A binder for isobutyryl-CoA mutase, a bacterial enzyme that rearranges the carbon skeleton of a small acyl-CoA, has an awkward surface to work with here. The site combines a glycine-rich loop, which offers backbone but few side chains to grip, with helix ends that carry charges of both signs. A binder therefore has to find hydrogen-bonding partners along the loop, fill small greasy patches without crowding them, and keep its own charges away from matching ones. The binder is a nanobody, a single antibody domain with three variable loops, CDR1 to CDR3. Everything said here about structure and effect is computed by a structure prediction model, not measured, and real binding may differ.

Target, isobutyryl-CoA mutase (possibly one domain of it): MSESAAIRVVMAKPEAGGKGTPAPAKLVDAFREAGLDTVQAGDEQTPGALADAVVREGADAICVTSLLGAHEEVFGGLLDELRERGAGHVVVFGGGIIPTTDIEVLKERGVAEVFTMGTSPTAVAEWLHEHVRQSSGV
Starting nanobody: DVQLVESGGGVVQPGGSLRLSCVASGYTSTFGMMGWYRQAPGKEREKVAHIYITGVENYADSAKGRFTISRDESKNTVYLQMNSLRPEDTAAYYCRAGSAYSTKVYWGQGTLVTVSS

Predicted complex (target, then binder):
Amino acid sequence: MSESAAIRVVMAKPEAGGKGTPAPAKLVDAFREAGLDTVQAGDEQTPGALADAVVREGADAICVTSLLGAHEEVFGGLLDELRERGAGHVVVFGGGIIPTTDIEVLKERGVAEVFTMGTSPTAVAEWLHEHVRQSSGV
Amino acid sequence: DVQLVESGGGVVQPGGSLRLSCVASGYTSTFGMMGWYRQAPGKEREKVAHIYITGVENYADSAKGRFTISRDESKNTVYLQMNSLRPEDTAAYYCRAGSAYSTKVYWGQGTLVTVSS
């Protein structure tokens, strides 16, 4: 039973050339049914454009889906661009097929988690509430 | 210890104005984001506005055109100017601040705003 605001998540599916496509409708619908407030990223999905979308939407988190081999560049750039905009508090996470050793490197750089295809949207939402929620100074 | 202390709440008539302030203490650098949330009785807490260290502002649809967020450049202080207040704006208003570097966020204890005739 959460007393915090609904978590807003930017849904991103970046592709080659700084472009992106909509994140899969089934995933977006499942996140919404799990209580997340989702917003699709726009057509431009360079790391800078994604960070702009996060700030423009006031999002708590960004989900990067379906990477095809450029995941270190996309995640690293996104983390840098978010921090430059004062949005380092935003939870960056992803899903899809990424090698385990690459996931470890991404997490060391600041990616909060990369979920496997078997993780339910409800489990992701619960995880987000734990990672976005925080205590005040006392 | 980081603390966020809100002030400026009160009782006003519909159409009135209030200015909320939130002063942060115990934080040695500059927050990347400061913002306002509100929670009406029986409802979920909702975003009202964010302002980032870059000066970029973000507003909920319910606040757009009536509320203005601003930030004191020399201090960790954020303001919310609320104009054309309506009874549905009645809520506890909470300050929130986010780190520029990490996922840490902080909440204030809230200030009450009541809009009634």
């Amino acid at each position: 039973m959460s007393e915090s605001a609904a978590i807003r998540v930017v849904m991103a599916k970046p592709e080659a050339g700084g472009k992106g496509t909509p994140a899969p409708a089934k995933l977006v619908d499942a996140f919404r049914e799990a209580g997340l407030d989702t917003v699709q990223a726009g057509d431009e999905q360079t790391p800078g454009a994604l960070a702009d979308a996060v700030v423009r939407e006031g999002a708590d988190a960004i989900c990067v889906t379906s990477l095809l081999g450029a995941h270190e560049e996309v995640f690293g750039g996104l983390l840098d661009e978010l921090r430059e905009r004062g949005a380092g508090h935003v939870v960056v996470f992803g899903g899809g097929i990424i090698p385990t050793t690459d996931i470890e490197v991404l997490k060391e750089r600041g990616v909060a988690e990369v979920f496997t295809m078997g993780t339910s949207p409800t489990a992701v939402a619960e995880w987000l509430h734990e990672h976005v929620r925080q205590s005040s100074g006392v | 210890d980081v603390q966020l202390v809100e002030s400026g709440g009160g009782v006003v008539q519909p159409g009135g104005s209030l200015r909320l302030s939130c002063v942060a203490s115990g934080y040695t650098s500059t927050f990347g984001m400061m913002g306002w949330y509100r929670q009406a009785p029986g409802k979920e807490r909702e975003k009202v506005a964010h302002i980032y260290i870059t000066g970029v502002e973000n507003y909920a649809d319910s606040a757009k055109g009536r509320f203005t967020i601003s930030r004191d450049e020399s201090k960790n202080t954020v303001y919310l100017q609320m104009n054309s207040l309506r009874p549905e704006d009645t809520a506890a208003y909470y300050c929130r601040a986010g780190s520029a570097y990490s996922t840490k966020v902080y909440w204030g204890q809230g200030t009450l705003v009541t809009v009634s005739s």

Residues are numbered sequentially along each chain as shown. In the starting model, nanobody CDR3 runs beside target loop residues Gly86 to His89, with backbone hydrogen bonds from Ser99, Ala100 and Ser102. CDR2 covers target Val55, Gly58 and Arg85, while framework Lys47 lies uncomfortably near target Arg8, another positive charge.

The first variant is S99T, in CDR3. Predicted binding is reduced. Ser99 starts with backbone hydrogen bonds to target His89; with threonine the model no longer settles on a clear placement for this residue. Threonine keeps the hydroxyl and adds a methyl group, so the extra bulk may be unwelcome, but the contacts do not establish this. The starting design remains the running best.

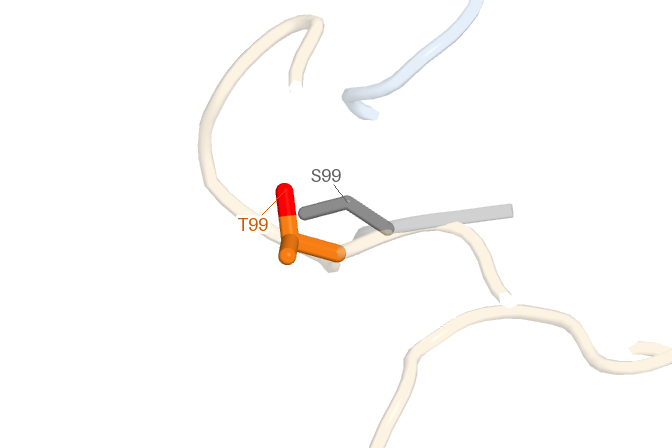
Close-up of S99T, with the old side chain in gray and the new one in orange; no target residue, which would be blue, is close enough to be drawn. The close-ups each come from a single predicted structure, whose polar contacts are dashed; the text goes by what most predictions agree on, which may be fewer bonds.

Next comes T103I, further along CDR3. This replacement is favored by the calculation. Thr103 makes only marginal contact with target Gly88, His89 and Val90, whereas Ile103 lies firmly against target Val91. The likely reason is hydrophobic: isoleucine offers a valine more greasy surface than threonine does. Nearby, binder Glu44 gains contact with target Ser4, while Tyr52 loses its contact with target Ala87. T103I is carried forward in the running best.

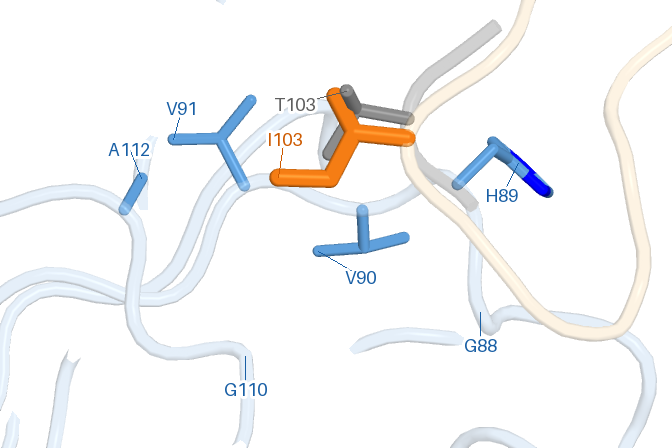
Close-up of T103I, with target residues Gly88, His89, Val90, Val91, Gly110 and Ala112.

The variant S102H changes the CDR3 residue just before Ile103, and predicted binding is essentially unchanged. Ser102 pairs with target His89 backbone to backbone, and His102 keeps that same bond. Since the bond does not depend on the side chain, it plausibly tolerates the exchange, and the imidazole adds no recorded contact of its own. The replacement is not kept.

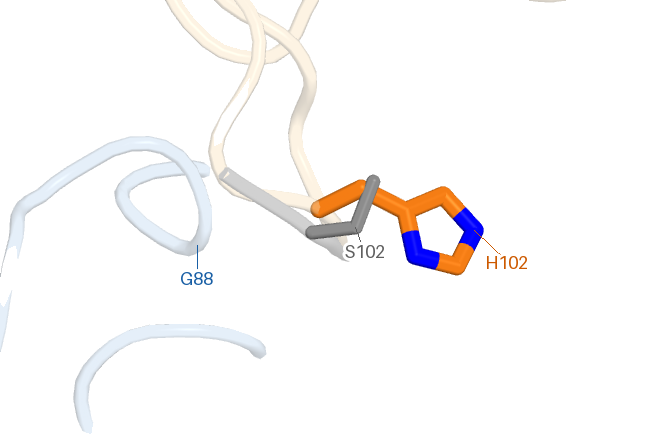
Close-up of S102H, with target residue Gly88.

V105F enlarges a hydrophobic residue near the end of CDR3, and it is computed to be favorable. Val105 touches only target His89. Phe105 reaches both His89 and Val132, and its backbone now hydrogen-bonds to target Ser135 and Ser136. The broader aromatic surface probably accounts for part of the gain. Around it, binder Glu46 meets target Ser4 and Ala5, and Lys47 forms a backbone pairing with Ser4, although Arg96 gives up its salt bridge with target Asp60. The running best now holds T103I and V105F.

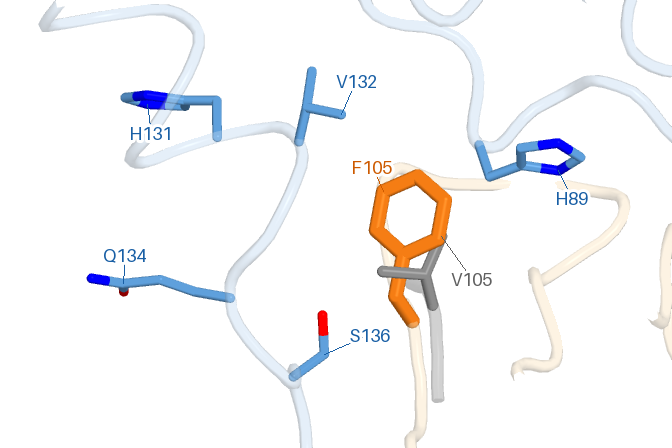
Close-up of V105F, with target residues His89, His131, Val132, Gln134 and Ser136.

With I103F, the isoleucine gained earlier becomes a larger aromatic residue, and predicted binding is greatly reduced. Ile103 sits against target Val91 and hydrogen-bonds through its backbone to Ser136. Phe103 turns to target His89 and Ala112 instead and pairs with the backbone of Gly88. Neighboring Phe105 moves its contact from His89 to Gln134, and Lys47 loses its pairing with Ser4. Phenylalanine is as greasy as isoleucine, so size is the more likely problem. Ile103 stays.

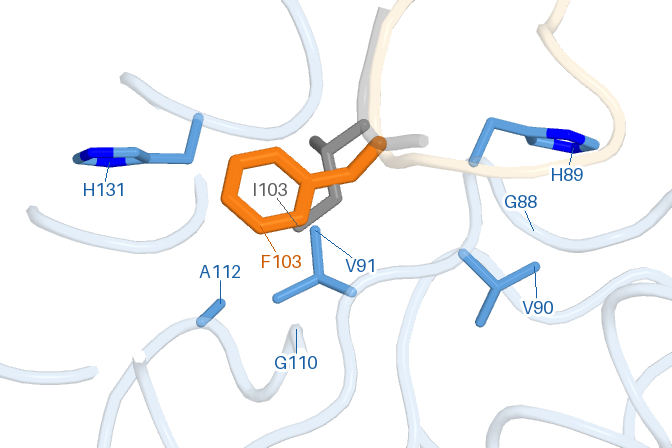
Close-up of I103F, with target residues Gly88, His89, Val90, Val91, Gly110, Ala112 and His131.

The same position is tested with a charge in I103R, which is expected to hurt. Arg103 still lies against target Val91 and adds contacts with His89 and Ala112, yet the backbone bond to Ser136 is gone, as are the Lys47 pairing with Ser4 and the Glu46 contact with Ala5. A long, positively charged side chain is probably a poor match for this largely uncharged patch, even though it touches more residues. The running best is unchanged.

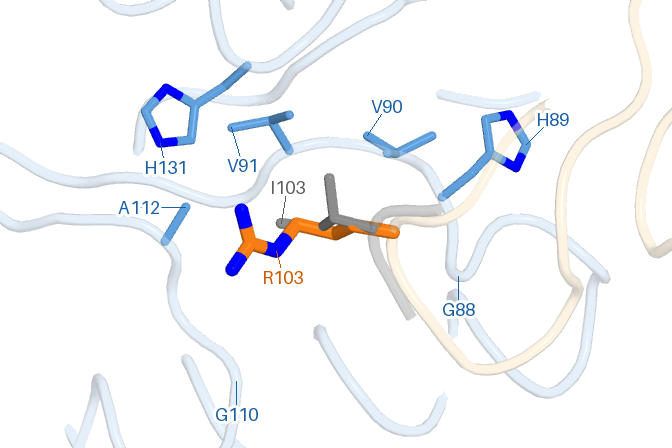
Close-up of I103R, with target residues Gly88, His89, Val90, Val91, Gly110, Ala112 and His131.

Two replacements arrive together in the next variant: Y52I in CDR2 and Y106N at the end of CDR3. The pair is strongly disfavored by the calculation. Tyr52 covers target Val55 and Ala87, while Tyr106 only grazes Ser135 and Ser136. In the variant neither new residue has a dependable placement, so no contacts can be compared. Both changes remove an aromatic ring, which may matter, but the loss cannot be assigned to either one. Both tyrosines remain.

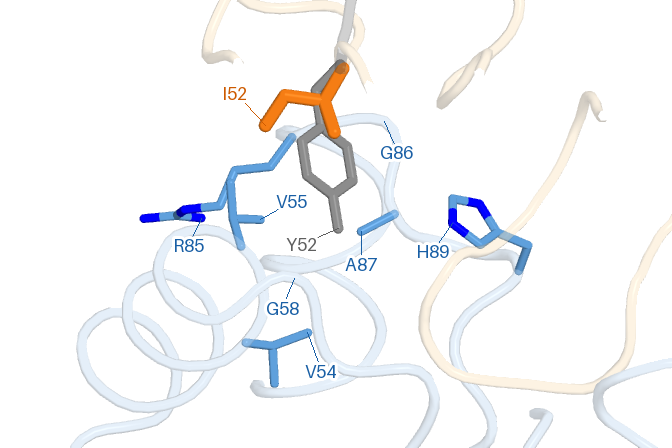
Close-up of Y52I, laid onto the earlier design's pose, with target residues Val54, Val55, Gly58, Arg85, Gly86, Ala87 and His89.

G98D puts an acidic side chain where CDR3 has a glycine, and predicted binding falls sharply. Gly98 makes only slight contact with target His89. Asp98 cannot be placed reliably, so the model shows no specific clash. The replacement adds both size and negative charge, and either could be at fault. Gly98 is retained.

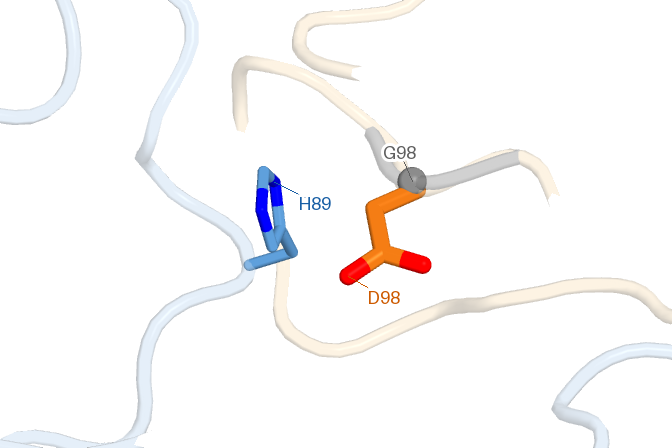
Close-up of G98D, laid onto the earlier design's pose, with target residue His89.

In CDR2, N58W exchanges a small polar residue for the largest aromatic one. It is computed to be unfavorable. The Asn58 side chain hydrogen-bonds to the backbone of target Val55 and Arg56 and rests on Gly58. Trp58 bonds to the backbone of Glu57 instead and touches both Glu57 and Gly58. Tyr52 gains contacts with Gly86 and His89, but Lys47 loses its pairing with Ser4, and Ile103 and Lys104 lose theirs with Ser136. Tryptophan's bulk is the likely difficulty, as its local contacts are not lacking. Asn58 stays in the running best.

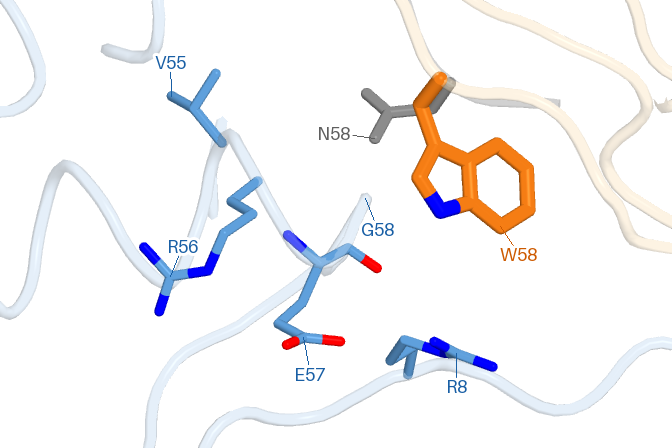
Close-up of N58W, with target residues Arg8, Val55, Arg56, Glu57 and Gly58.

T54N, also in CDR2, is disfavored by the calculation. Thr54 lies against target Arg85, and Asn54 scarcely reaches it. Asparagine lacks threonine's methyl group, which may be what makes the original contact. Asn58 picks up a bond to the backbone of Glu57, but Ile103 loses its bond to Ser136. Thr54 is kept.

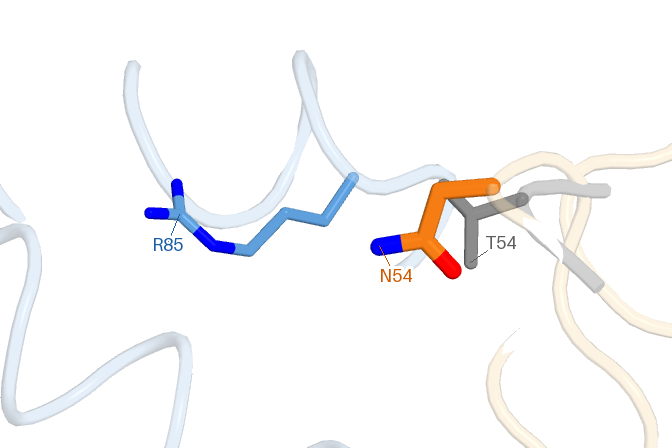
Close-up of T54N, with target residue Arg85.

A second look at position 58 comes from N58K, and here the predicted loss is large. Lys58 still hydrogen-bonds to the backbone of target Arg56, but it drops the bond to Val55 and the contact with Gly58. The Ile103 bond to Ser136 disappears as well. A long, charged chain seems a weaker substitute for the compact amide of asparagine, which serves two backbone partners at once. The running best keeps Asn58.

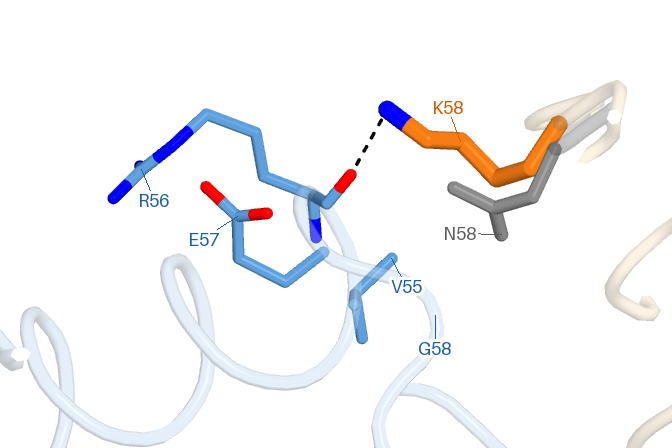
Close-up of N58K, with target residues Val55, Arg56, Glu57 and Gly58.

The next variant pairs G32F in CDR1 with R96K in CDR3, and together they are expected to hurt badly. Gly32 barely meets target Gly86, while the Arg96 side chain hydrogen-bonds to the backbone of Val132. Neither Phe32 nor Lys96 takes up a trustworthy position. Lysine preserves the positive charge but has fewer hydrogen-bonding groups than arginine, and phenylalanine adds much bulk to a glycine site. Which change does the damage remains open, and neither is carried forward.

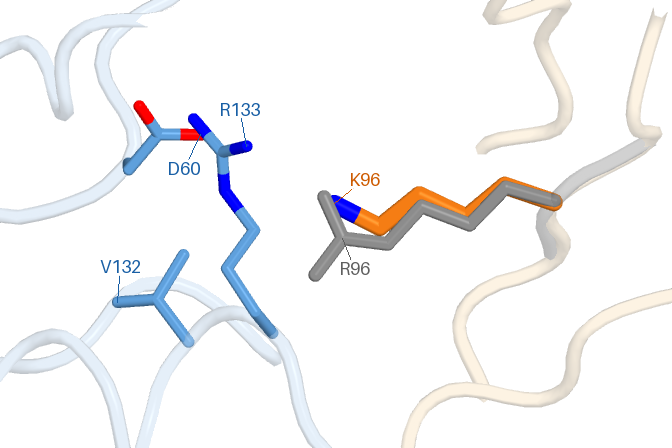
Close-up of R96K, laid onto the earlier design's pose, with target residues Asp60, Val132 and Arg133.

A100V adds two methyl groups in the middle of CDR3, and predicted binding is much reduced. Curiously, Val100 keeps what Ala100 had: contact with target Gly86 and a backbone pairing with Gly88. The differences lie elsewhere. Lys47 exchanges its pairing with Ser4 for the unfavorable neighborhood of Arg8, and Asn58 comes away from Gly58, although Arg96 recovers a salt bridge with Asp60. The added bulk may disturb the fit beyond its immediate surroundings. Ala100 stays.

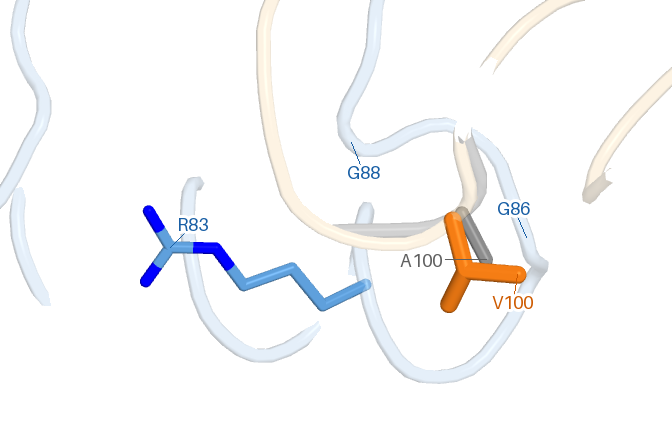
Close-up of A100V, with target residues Arg83, Gly86 and Gly88.

G98A and S102V are introduced together in CDR3, and the pair is favored by the calculation. Ala98 now rests against target His89, which Gly98 only brushed. Val102 gives up serine's backbone pairing with His89 and makes just light contact with Gly88 and His89. Elsewhere Glu46 gains a hydrogen bond to Ser4 and Phe105 touches Gln134, while Ser99 loses one of its bonds to His89 and Ile103 its bond to Ser136. The small methyl of Ala98 is a plausible contributor, but the benefit belongs to the pair. Both join T103I and V105F in the running best.

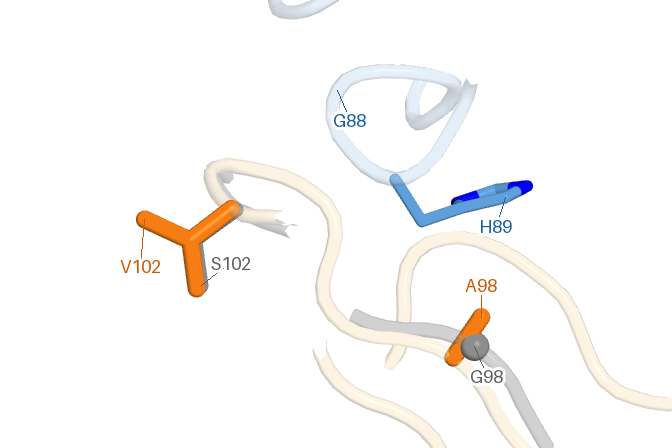
Close-up of S102V and G98A, with target residues Gly88 and His89.

V102T and F105V, another CDR3 pair, greatly reduce predicted binding. Thr102 regains the backbone pairing with target His89, but Val105 loses phenylalanine's contacts with His89 and Gln134, keeping only a backbone bond to Ser136. Lys47 also loses its pairing with Ser4 and its salt bridge with Asp60. The smaller hydrophobic surface at 105 may explain part of the drop, though the two effects cannot be separated. Val102 and Phe105 remain.

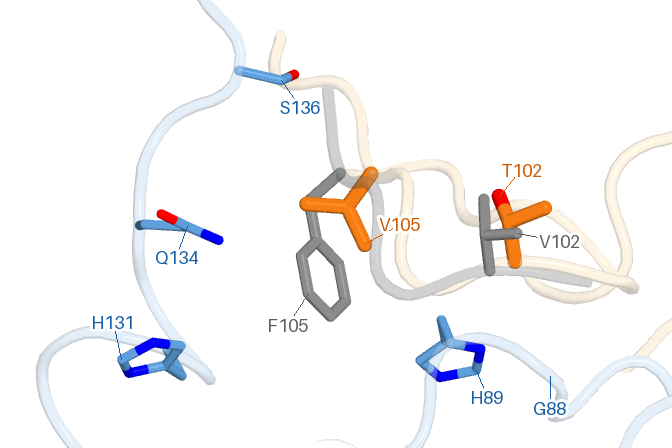
Close-up of F105V and V102T, with target residues Gly88, His89, His131, Gln134 and Ser136.

Y52F removes a single hydroxyl from CDR2, and predicted binding is reduced. Phe52 still covers target Val55 and Ala87 and even adds His89; the one recorded loss is the distant contact between Glu46 and Ala5. The contacts therefore do not explain the result. The missing polar group may matter, but Tyr52 shows no hydrogen bond here to prove it. Tyr52 is retained.

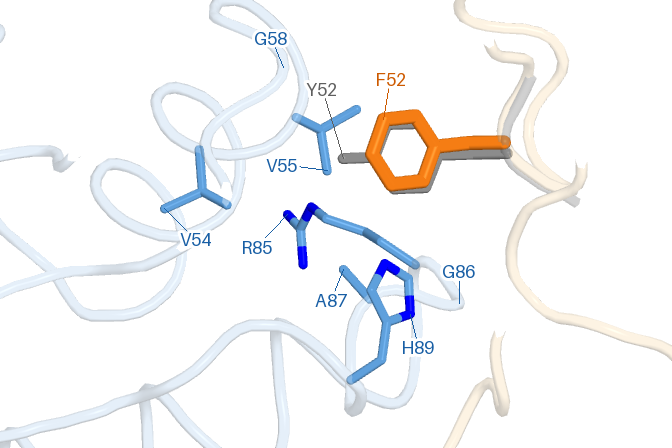
Close-up of Y52F, with target residues Val54, Val55, Gly58, Arg85, Gly86, Ala87 and His89.

S99Y returns to the first position examined, this time with a large aromatic side chain, and it is computed to be highly unfavorable. Tyr99 keeps the backbone bond to target His89. Around it, Glu46 loses its contacts with Ser4 and Ala5, and Lys47 again approaches Arg8, despite a new backbone pairing between Arg45 and Ala5 and a salt bridge between Arg96 and Asp60. Extra size at 99 is the probable trouble, but the side chain meets no target residue that would show why. Ser99 stays.

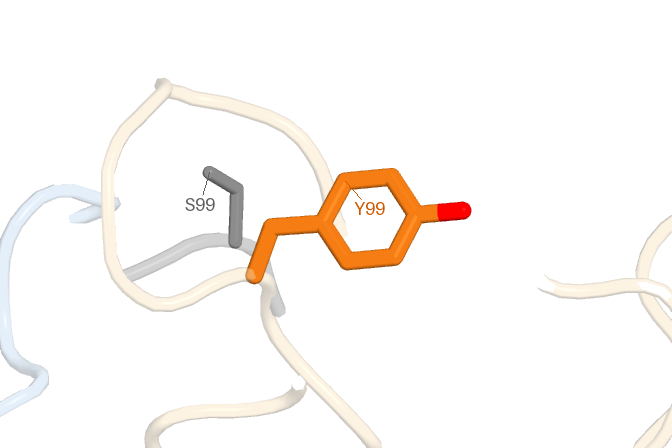
Close-up of S99Y, with the old side chain in gray and the new one in orange; no target residue is close enough to be drawn.

The best design overall is thus the running best with G98A, S102V, T103I and V105F, and its predicted binding is far better than that of the starting nanobody.

Final nanobody: DVQLVESGGGVVQPGGSLRLSCVASGYTSTFGMMGWYRQAPGKEREKVAHIYITGVENYADSAKGRFTISRDESKNTVYLQMNSLRPEDTAAYYCRAASAYVIKFYWGQGTLVTVSS

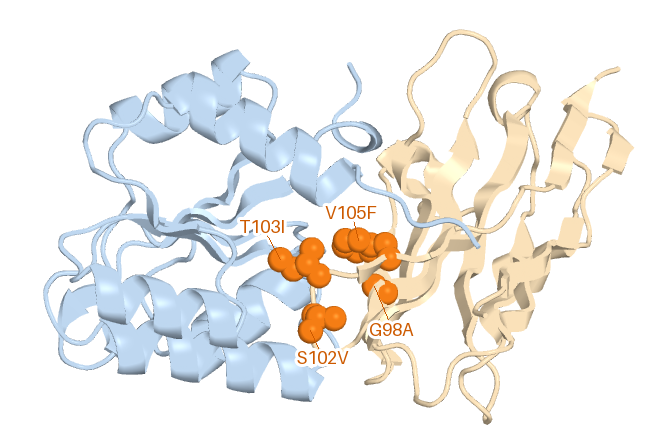
The whole final complex, with the target in pale blue, the binder in pale orange, and the side chains that differ from the start as orange spheres.

What the predictions favor on this target is a compact CDR3 against the glycine-rich loop, with hydrophobic side chains of the right size at its far end. Position 103 wants a mid-sized greasy residue beside target Val91: isoleucine does better than threonine, phenylalanine or arginine. Position 105 favors phenylalanine over valine, near target His89 and Gln134, though the reverse exchange was tried only alongside another change. Alanine at 98 and valine at 102 help as a pair, with their separate shares unknown. Ser99 and Ala100 are best left small, since every larger residue tried there is expected to hurt.

In CDR2, the predictions favor asparagine at 58, whose side chain bonds to the target backbone at Val55 and Arg56, and threonine at 54, against Arg85. Tyrosine at 52 is preferred to phenylalanine, for reasons the contacts leave unclear. On the framework, Glu46 meets target Ser4 and Ala5, while Lys47 pairs with Ser4 and forms a salt bridge with Asp60; these positions were never varied, so their importance is inferred only from the model.

The things to avoid are bulk at 99 and 100, an acidic residue at 98, a charge at 103, and either tryptophan or lysine at 58. Arg96 and Gly32 are also safer left alone, although they were changed only together. A replacement can keep its own contacts and still be disfavored, as A100V shows, so the whole interface deserves a look, not just the altered residue.